The target is dihydrofolate reductase.

Target sequence: MYAIAAVDQNWGIGRDNALLFHIPADMKRFRALTEGKTVLMGRKTLQSLPNGRGLPHRRNIVLTGDRDFAAENAEIVHFPVEAVFQAGEDAWIIGGESVYRRFLPLCDRVYLTKIFADGHADAFFPDLDSDPHWQVDTESEIMEDNGLRYQFVEYVPAAPEEDDLLLSEEEAPQEPPQFAPPADFSVFSGF

Starting binder: MNLEEYRALQRQLNEMAMELLRLREMVKRQLKRARARGDEDAVAKLQEVYNFVSSMYGAVLEKMKENGEAIKELEREARRRQ

Predicted starting complex, target first:
Amino acid sequence: MYAIAAVDQNWGIGRDNALLFHIPADMKRFRALTEGKTVLMGRKTLQSLPNGRGLPHRRNIVLTGDRDFAAENAEIVHFPVEAVFQAGEDAWIIGGESVYRRFLPLCDRVYLTKIFADGHADAFFPDLDSDPHWQVDTESEIMEDNGLRYQFVEYVPAAPEEDDLLLSEEEAPQEPPQFAPPADFSVFSGF
Amino acid sequence: MNLEEYRALQRQLNEMAMELLRLREMVKRQLKRARARGDEDAVAKLQEVYNFVSSMYGAVLEKMKENGEAIKELEREARRRQ
Repeated sequence: MYAIAAVDQNWGIGRDNALLFHIPADMKRFRALTEGKTVLMGRKTLQSLPNGRGLPHRRNIVLTGDRDFAAENAEIVHFPVEAVFQAGEDAWIIGGESVYRRFLPLCDRVYLTKIFADGHADAFFPDLDSDPHWQVDTESEIMEDNGLRYQFVEYVPAAPEEDDLLLSEEEAPQEPPQFAPPADFSVFSGF
Repeated sequence: MNLEEYRALQRQLNEMAMELLRLREMVKRQLKRARARGDEDAVAKLQEVYNFVSSMYGAVLEKMKENGEAIKELEREARRRQ
């Protein structure tokens, strides 16, 4: 999965269910990256789109707990795992805050537009610079549009240290997988 | 079980499935790195773990499907009584 967002200097993505800034080059980049793809979003993000419907020329998947929710040009799912199953491994996460937070661990790359201004946001993207699980892969030149300075930055998962997983080199599995209700799975619950 | 209890179980199964997906993604990244460095012993071990986690994920999905069908049946019964 991939994530794409525009963030302000404080990792803000929105205020009052709207984008903080308008940058035409960013909108073109967003379309170029996501056109013809599957996009995954929350209900509030869908409602913030033009006419409150799914983006044209894309497969739109909306995650919401509202069992009665429907929207034009959108497929509705109600559980995060259902969203993963329907969206597939190549889906683009486009917001909002709770959807970014939920699916970020499943992403192979995060495409950010970093805007060097304060948008006074009330919704945020997780701070990837303070997260040891993420590292910068590429950075564009700093660009400017109508006094707003911005930069395209791509993040990838950082290489884990060899003992960051419960896979111990001393405890390698010896048998073919036989599934059973996981007593071992309880150690991963509740993070 | 009543409808509320089935719905609570479905939320719990969903959280378990998401944790399995997170673990599988971490194993997949390590597997890719082991292949890139030519570490055949690590590749074999990580492949076994990937297969095990995938099997557990499949089992949870099957349980969610069964539980979801029970929820739909109870919802139909509740609507029919109204």

Nothing here was measured: the structures were computed, and every statement about binding is a prediction.

## Step 1: E25D and M64Q

Together, E25D and M64Q were expected to hurt binding badly. The binder's Glu25, on helix 1, had rested on the target's Leu106 despite the like charge of nearby Asp108, while Met64, on helix 2, had packed against the target's Val81. The variant had no reliable pose, so its contacts could not be read. Shortening one side chain and making the other polar may have weakened both hydrophobic contacts. The starting design remained the reference, the best so far.

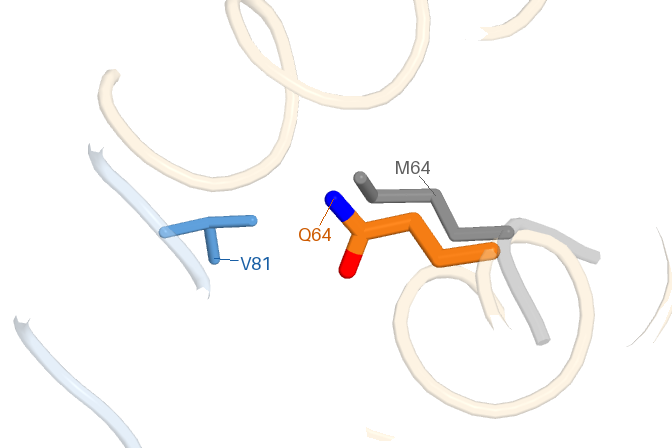
M64Q near the target's Val81, with the variant laid onto the earlier pose; the old side chain is gray, the new one orange and target residues blue. Dashes in these pictures mark polar contacts in a single prediction; the text goes by what most predictions agree on, which may be fewer bonds.

## Step 2: L20I and Q30Y

L20I and Q30Y, both on helix 1, left predicted binding about the same. Position 20 made no stable contact either way, and Tyr30 gave up the packing Gln30 had against the target's Leu165. The binder shifted, losing contacts with the target's Phe79 and Pro80 and gaining others at Val187 and Phe188, perhaps an even trade. Neither swap was kept.

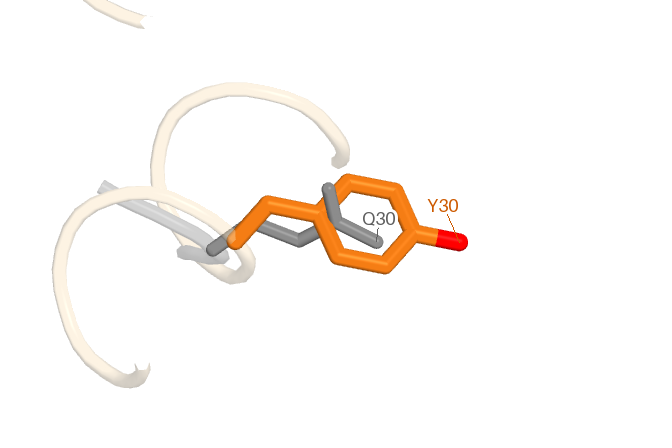
Q30Y, with the old binder laid onto the new pose and no target residue near enough to draw.

## Step 3: E75K

E75K was expected neither to help nor to hurt. Glu75, on helix 2, had no consistent partner. The lysine hydrogen-bonded to the backbone of the target's Phe191 but brought positive charge close to its Arg67. The pose moved too, adding a salt bridge from the binder's Lys45 to the target's Glu169 while shedding some helix 1 packing. The reference stood.

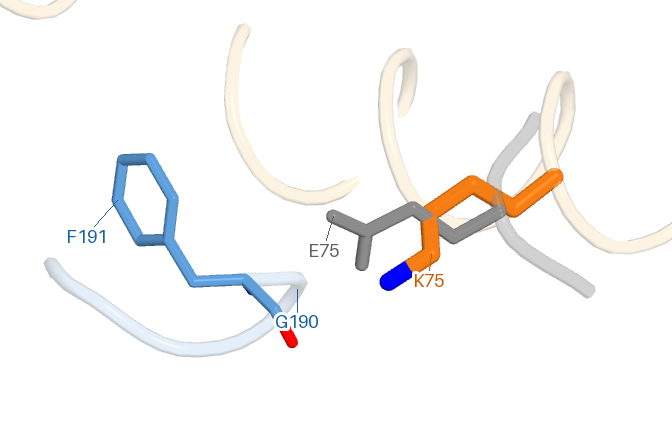
E75K beside the target's Gly190 and Phe191, with the old binder laid onto the new pose.

## Step 4: E15D

With E15D, the prediction hardly moved. Glu15, on helix 1, had formed a salt bridge with the target's Arg102. The shorter aspartate did not, and the binder's Met18 also lost touch with that arginine. The bridge therefore seemed to contribute little, as is common for exposed ion pairs. Glu15 stayed.

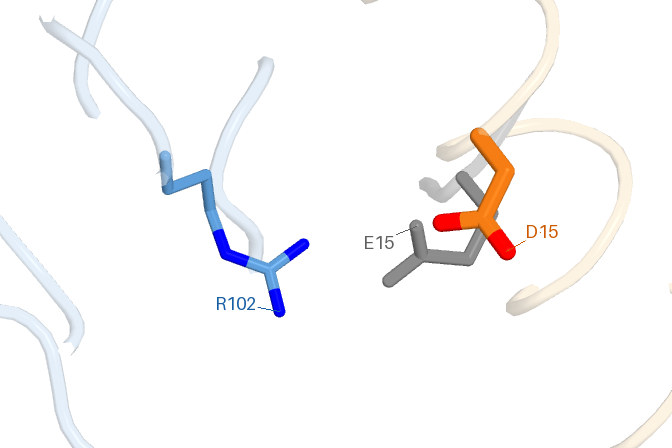
E15D and the target's Arg102.

## Step 5: L61V

L61V was expected to help, and became the reference. Leucine and valine at this helix 2 position both only grazed the target's Val81, so the contacts did not explain the gain. The pose shifted, and the smaller side chain may have let the binder settle more comfortably.

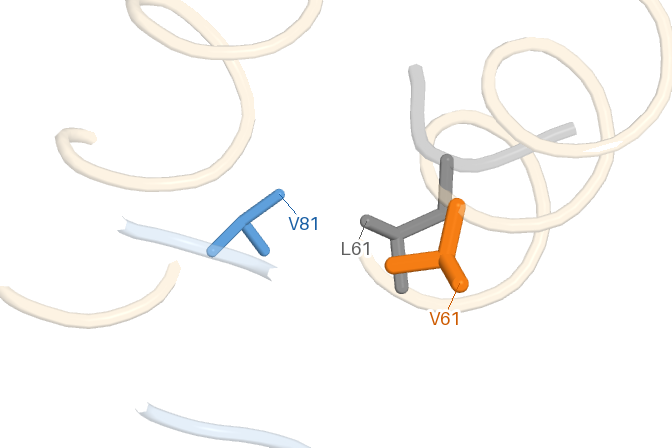
L61V and the target's Val81.

## Step 6: R22Y and Q30R

The helix 1 pair R22Y and Q30R was expected to help a great deal. Arg22 had packed against the target's Pro105 alone. Tyr22 covered both Pro105 and Leu106 and hydrogen-bonded to the backbone of the target's Arg102, a good fit for a side chain combining a ring with a polar tip. Arg30 lost the glutamine's contact with the target's Leu165 and found no lasting replacement. Tyrosine looked the likelier contributor, though the swaps were not separated. Both were carried forward.

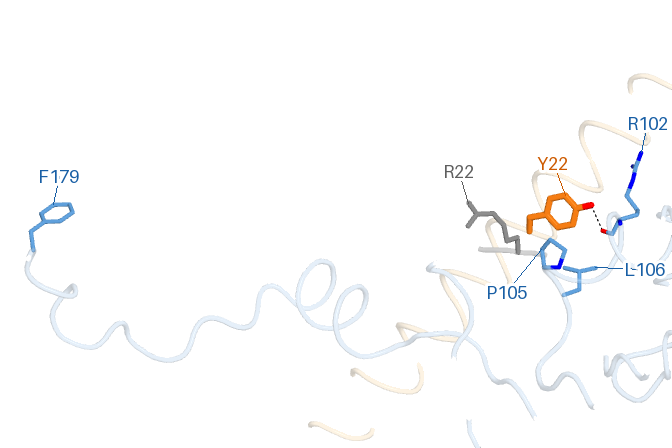
R22Y among the target's Arg102, Pro105, Leu106 and Phe179.

## Step 7: R37H and A42R

R37H and A42R made no real difference to expected binding. On helix 1, His37 lost the arginine's faint contact with the target's Asp163. On helix 2, Arg42 reached the target's Leu167, where alanine had no partner. The binder's Arg30 and Arg33 also gained backbone hydrogen bonds to the target's Glu161 and Pro160, respectively. These extra contacts brought no evident benefit, perhaps because this acidic, proline-rich stretch is mobile. Neither swap was retained.

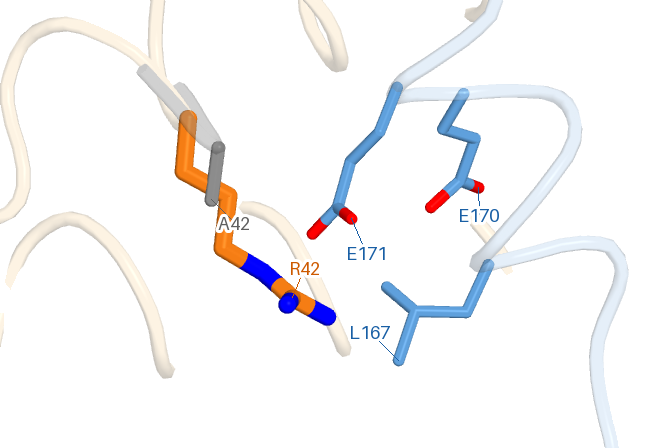
A42R with the target's Leu167, Glu170 and Glu171, the old binder laid onto the new pose.

## Step 8: Y22L and R37L

Combining Y22L with R37L was expected to hurt severely. Leu22 still packed on the target's Pro105 and Leu106 but could not hydrogen-bond to the Arg102 backbone, and the binder's Met18 came away from the target's Phe103. Leu37 lost only a marginal contact with the target's Asp163. Since Arg37 had just been replaced without harm, suspicion fell mainly on position 22. The reference was unchanged.

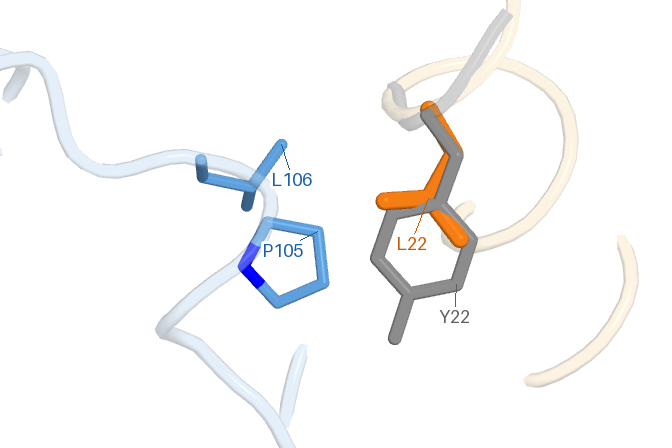
Y22L against the target's Pro105 and Leu106, with the old binder laid onto the new pose.

## Step 9: Y22V and E75W

Y22V with E75W was expected to hurt, and was dropped. Like leucine, Val22 kept the packing on the target's Pro105 and Leu106 without the hydrogen bond. Trp75 gave up the salt bridge that Glu75 by now made with the target's Arg67. A new bridge from the binder's Arg30 to the target's Asp163 did not compensate. Either swap could have contributed, but hydrophobic contact alone again seemed a poor substitute for tyrosine.

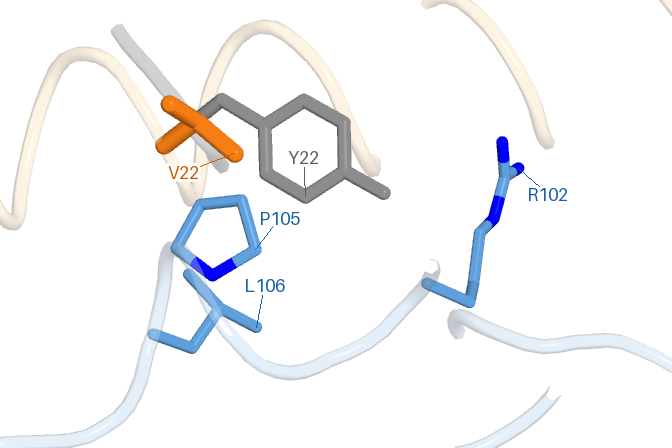
Y22V with the target's Arg102, Pro105 and Leu106.

## Step 10: K28M and A42N

After K28M and A42N, predicted binding was essentially level. Met28, on helix 1, lost the lysine's by now tenuous contact with the target's Glu89, while Asn42 merely brushed the target's Leu167. Little was lost or gained, and the reference held.

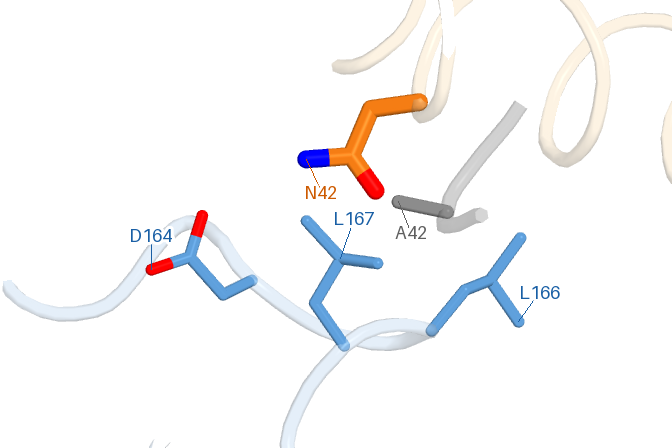
A42N near the target's Asp164, Leu166 and Leu167.

## Step 11: N14W and R33M

N14W and R33M, both on helix 1, were expected to hurt heavily and were discarded. Asn14 had packed against the target's Phe79 and Pro80 while hydrogen-bonding to the backbone of Val81. Tryptophan kept only the Phe79 contact, and the binder's Gln10 lost its own hold on that ring. Met33 preserved the arginine's contact with the target's Ala159 and added Pro160. The likelier cause was thus a bulky ring replacing a small amide suited to bonding with the backbone.

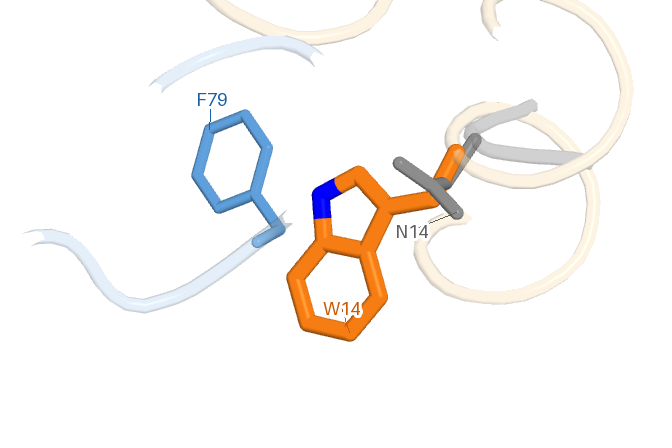
N14W beside the target's Phe79, with the old binder laid onto the new pose.

## Step 12: R33K

On its own, R33K was expected to be neutral. Arginine's packing on the target's Ala159 became glancing contacts with Ala159, Pro160 and Glu161. That looser grip cost nothing evident, suggesting a tolerant position. Arg33 was retained.

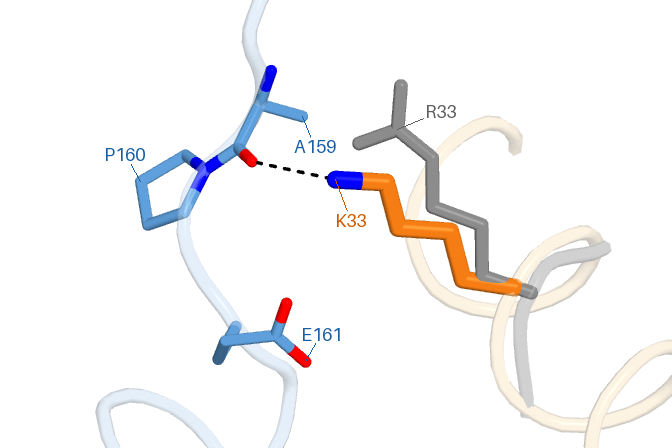
R33K alongside the target's Ala159, Pro160 and Glu161, with the old binder laid onto the new pose.

## Step 13: E25K and M64F

E25K and M64F were expected to help, and made the new reference. Lys25 kept the packing on the target's Leu106 and turned the repulsion with Asp108 into a salt bridge. Met64 had by then lost stable contact, whereas Phe64 lay against the target's Phe79, Val81, Glu82 and Phe85, a largely hydrophobic patch well suited to an aromatic ring. The binder's Lys65 also reached Phe85, although its Asn14 left the target's Pro80. Both swaps made chemical sense, and this step could not divide the credit.

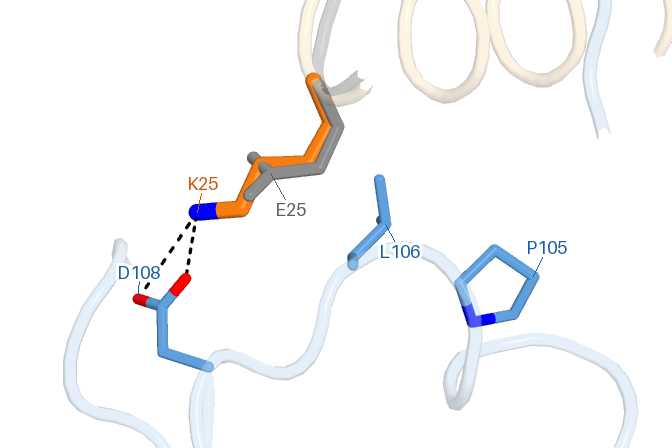
E25K with the target's Pro105, Leu106 and Asp108, the old binder laid onto the new pose.

## Step 14: R33L and E75Q

Neither help nor harm was expected from R33L with E75Q. Leu33 kept contact with the target's Pro160 but not Ala159, and Gln75 reduced the salt bridge with the target's Arg67 to a light touch. Neither charge appeared essential. The swaps were set aside.

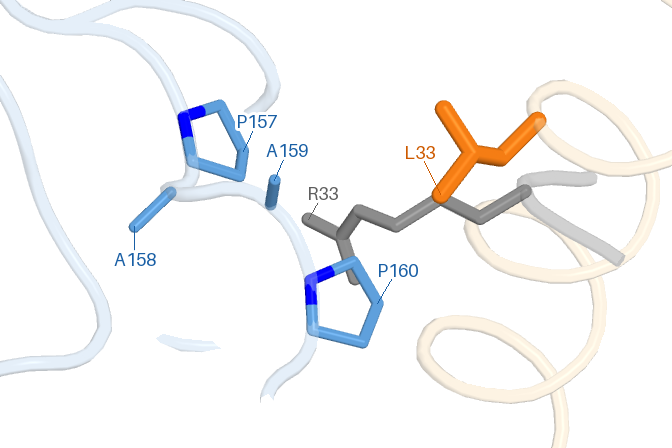
R33L by the target's Pro157, Ala158, Ala159 and Pro160.

## Step 15: Y22R and K25E

The reversions Y22R and K25E left expected binding much as it was, and were not adopted. Arg22 retained only the contact with the target's Pro105, and Glu25 again sat on Leu106 near the like-charged Asp108. In the shifted pose, however, the binder's Leu21 reached Leu106 and its Lys28 bridged to Asp108, possibly compensating. With Phe64 present, then, Tyr22 and Lys25 could be given up together, hinting that the phenylalanine mattered considerably.

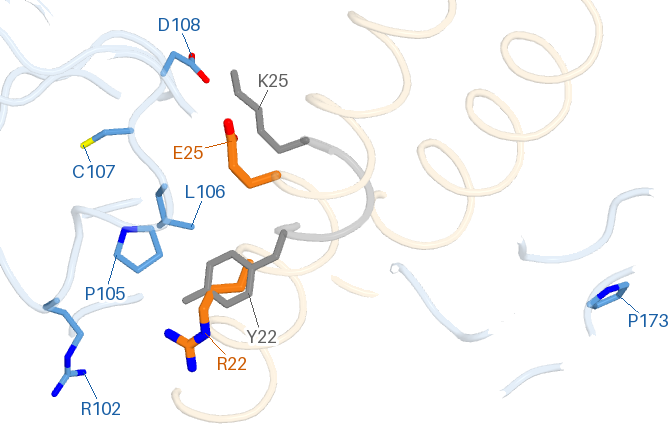
K25E and Y22R with the target's Arg102, Pro105, Leu106, Cys107, Asp108 and Pro173.

## What the target wants

The best design came from step 13 and carried R22Y, E25K, Q30R, L61V and M64F. It had a confidently modelled interface and was expected to bind far better than the starting design.

Final binder: MNLEEYRALQRQLNEMAMELLYLRKMVKRRLKRARARGDEDAVAKLQEVYNFVSSMYGAVVEKFKENGEAIKELEREARRRQ

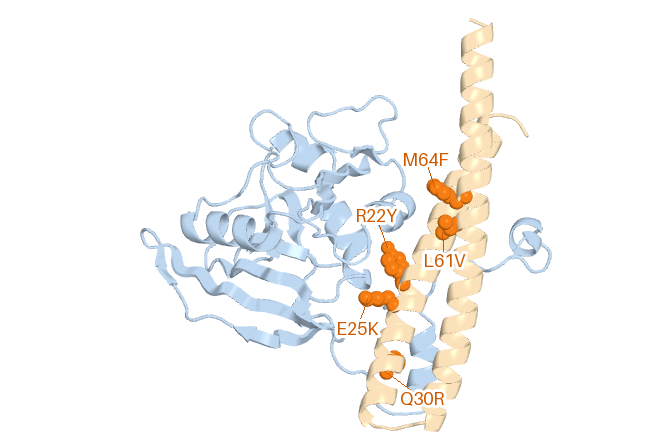
The final complex, with the target pale blue, the binder pale orange and side chains that differ from the start as orange spheres.

The predictions favor hydrophobic cover for the target's surface from Phe79 to Phe85. The binder's Ala17, Met18 and Leu21 supplied it from helix 1, though they were never varied. On helix 2, the preference was for a small valine at 61 and an aromatic ring at 64. Position 14 appears to need a compact side chain, such as asparagine, that can hydrogen-bond to the target's Val81 backbone.

Along the target's Arg102 to Asp108, the predictions favor tyrosine at binder position 22, although arginine was tolerated in a design with Phe64. Position 25 seems to suit a long side chain that reaches the target's Leu106, with lysine also complementing Asp108. The binder's Arg29, never swapped, hydrogen-bonded to the backbone of the target's Pro105 and Cys107.

The substitutions to avoid, each seen only in a pair, are tryptophan at 14, leucine or valine at 22, and aspartate at 25 with glutamine at 64. The binder's salt bridges at 15 and 75 appeared dispensable, and extra contacts from positions 33 and 42 to the target's tail brought no predicted gain.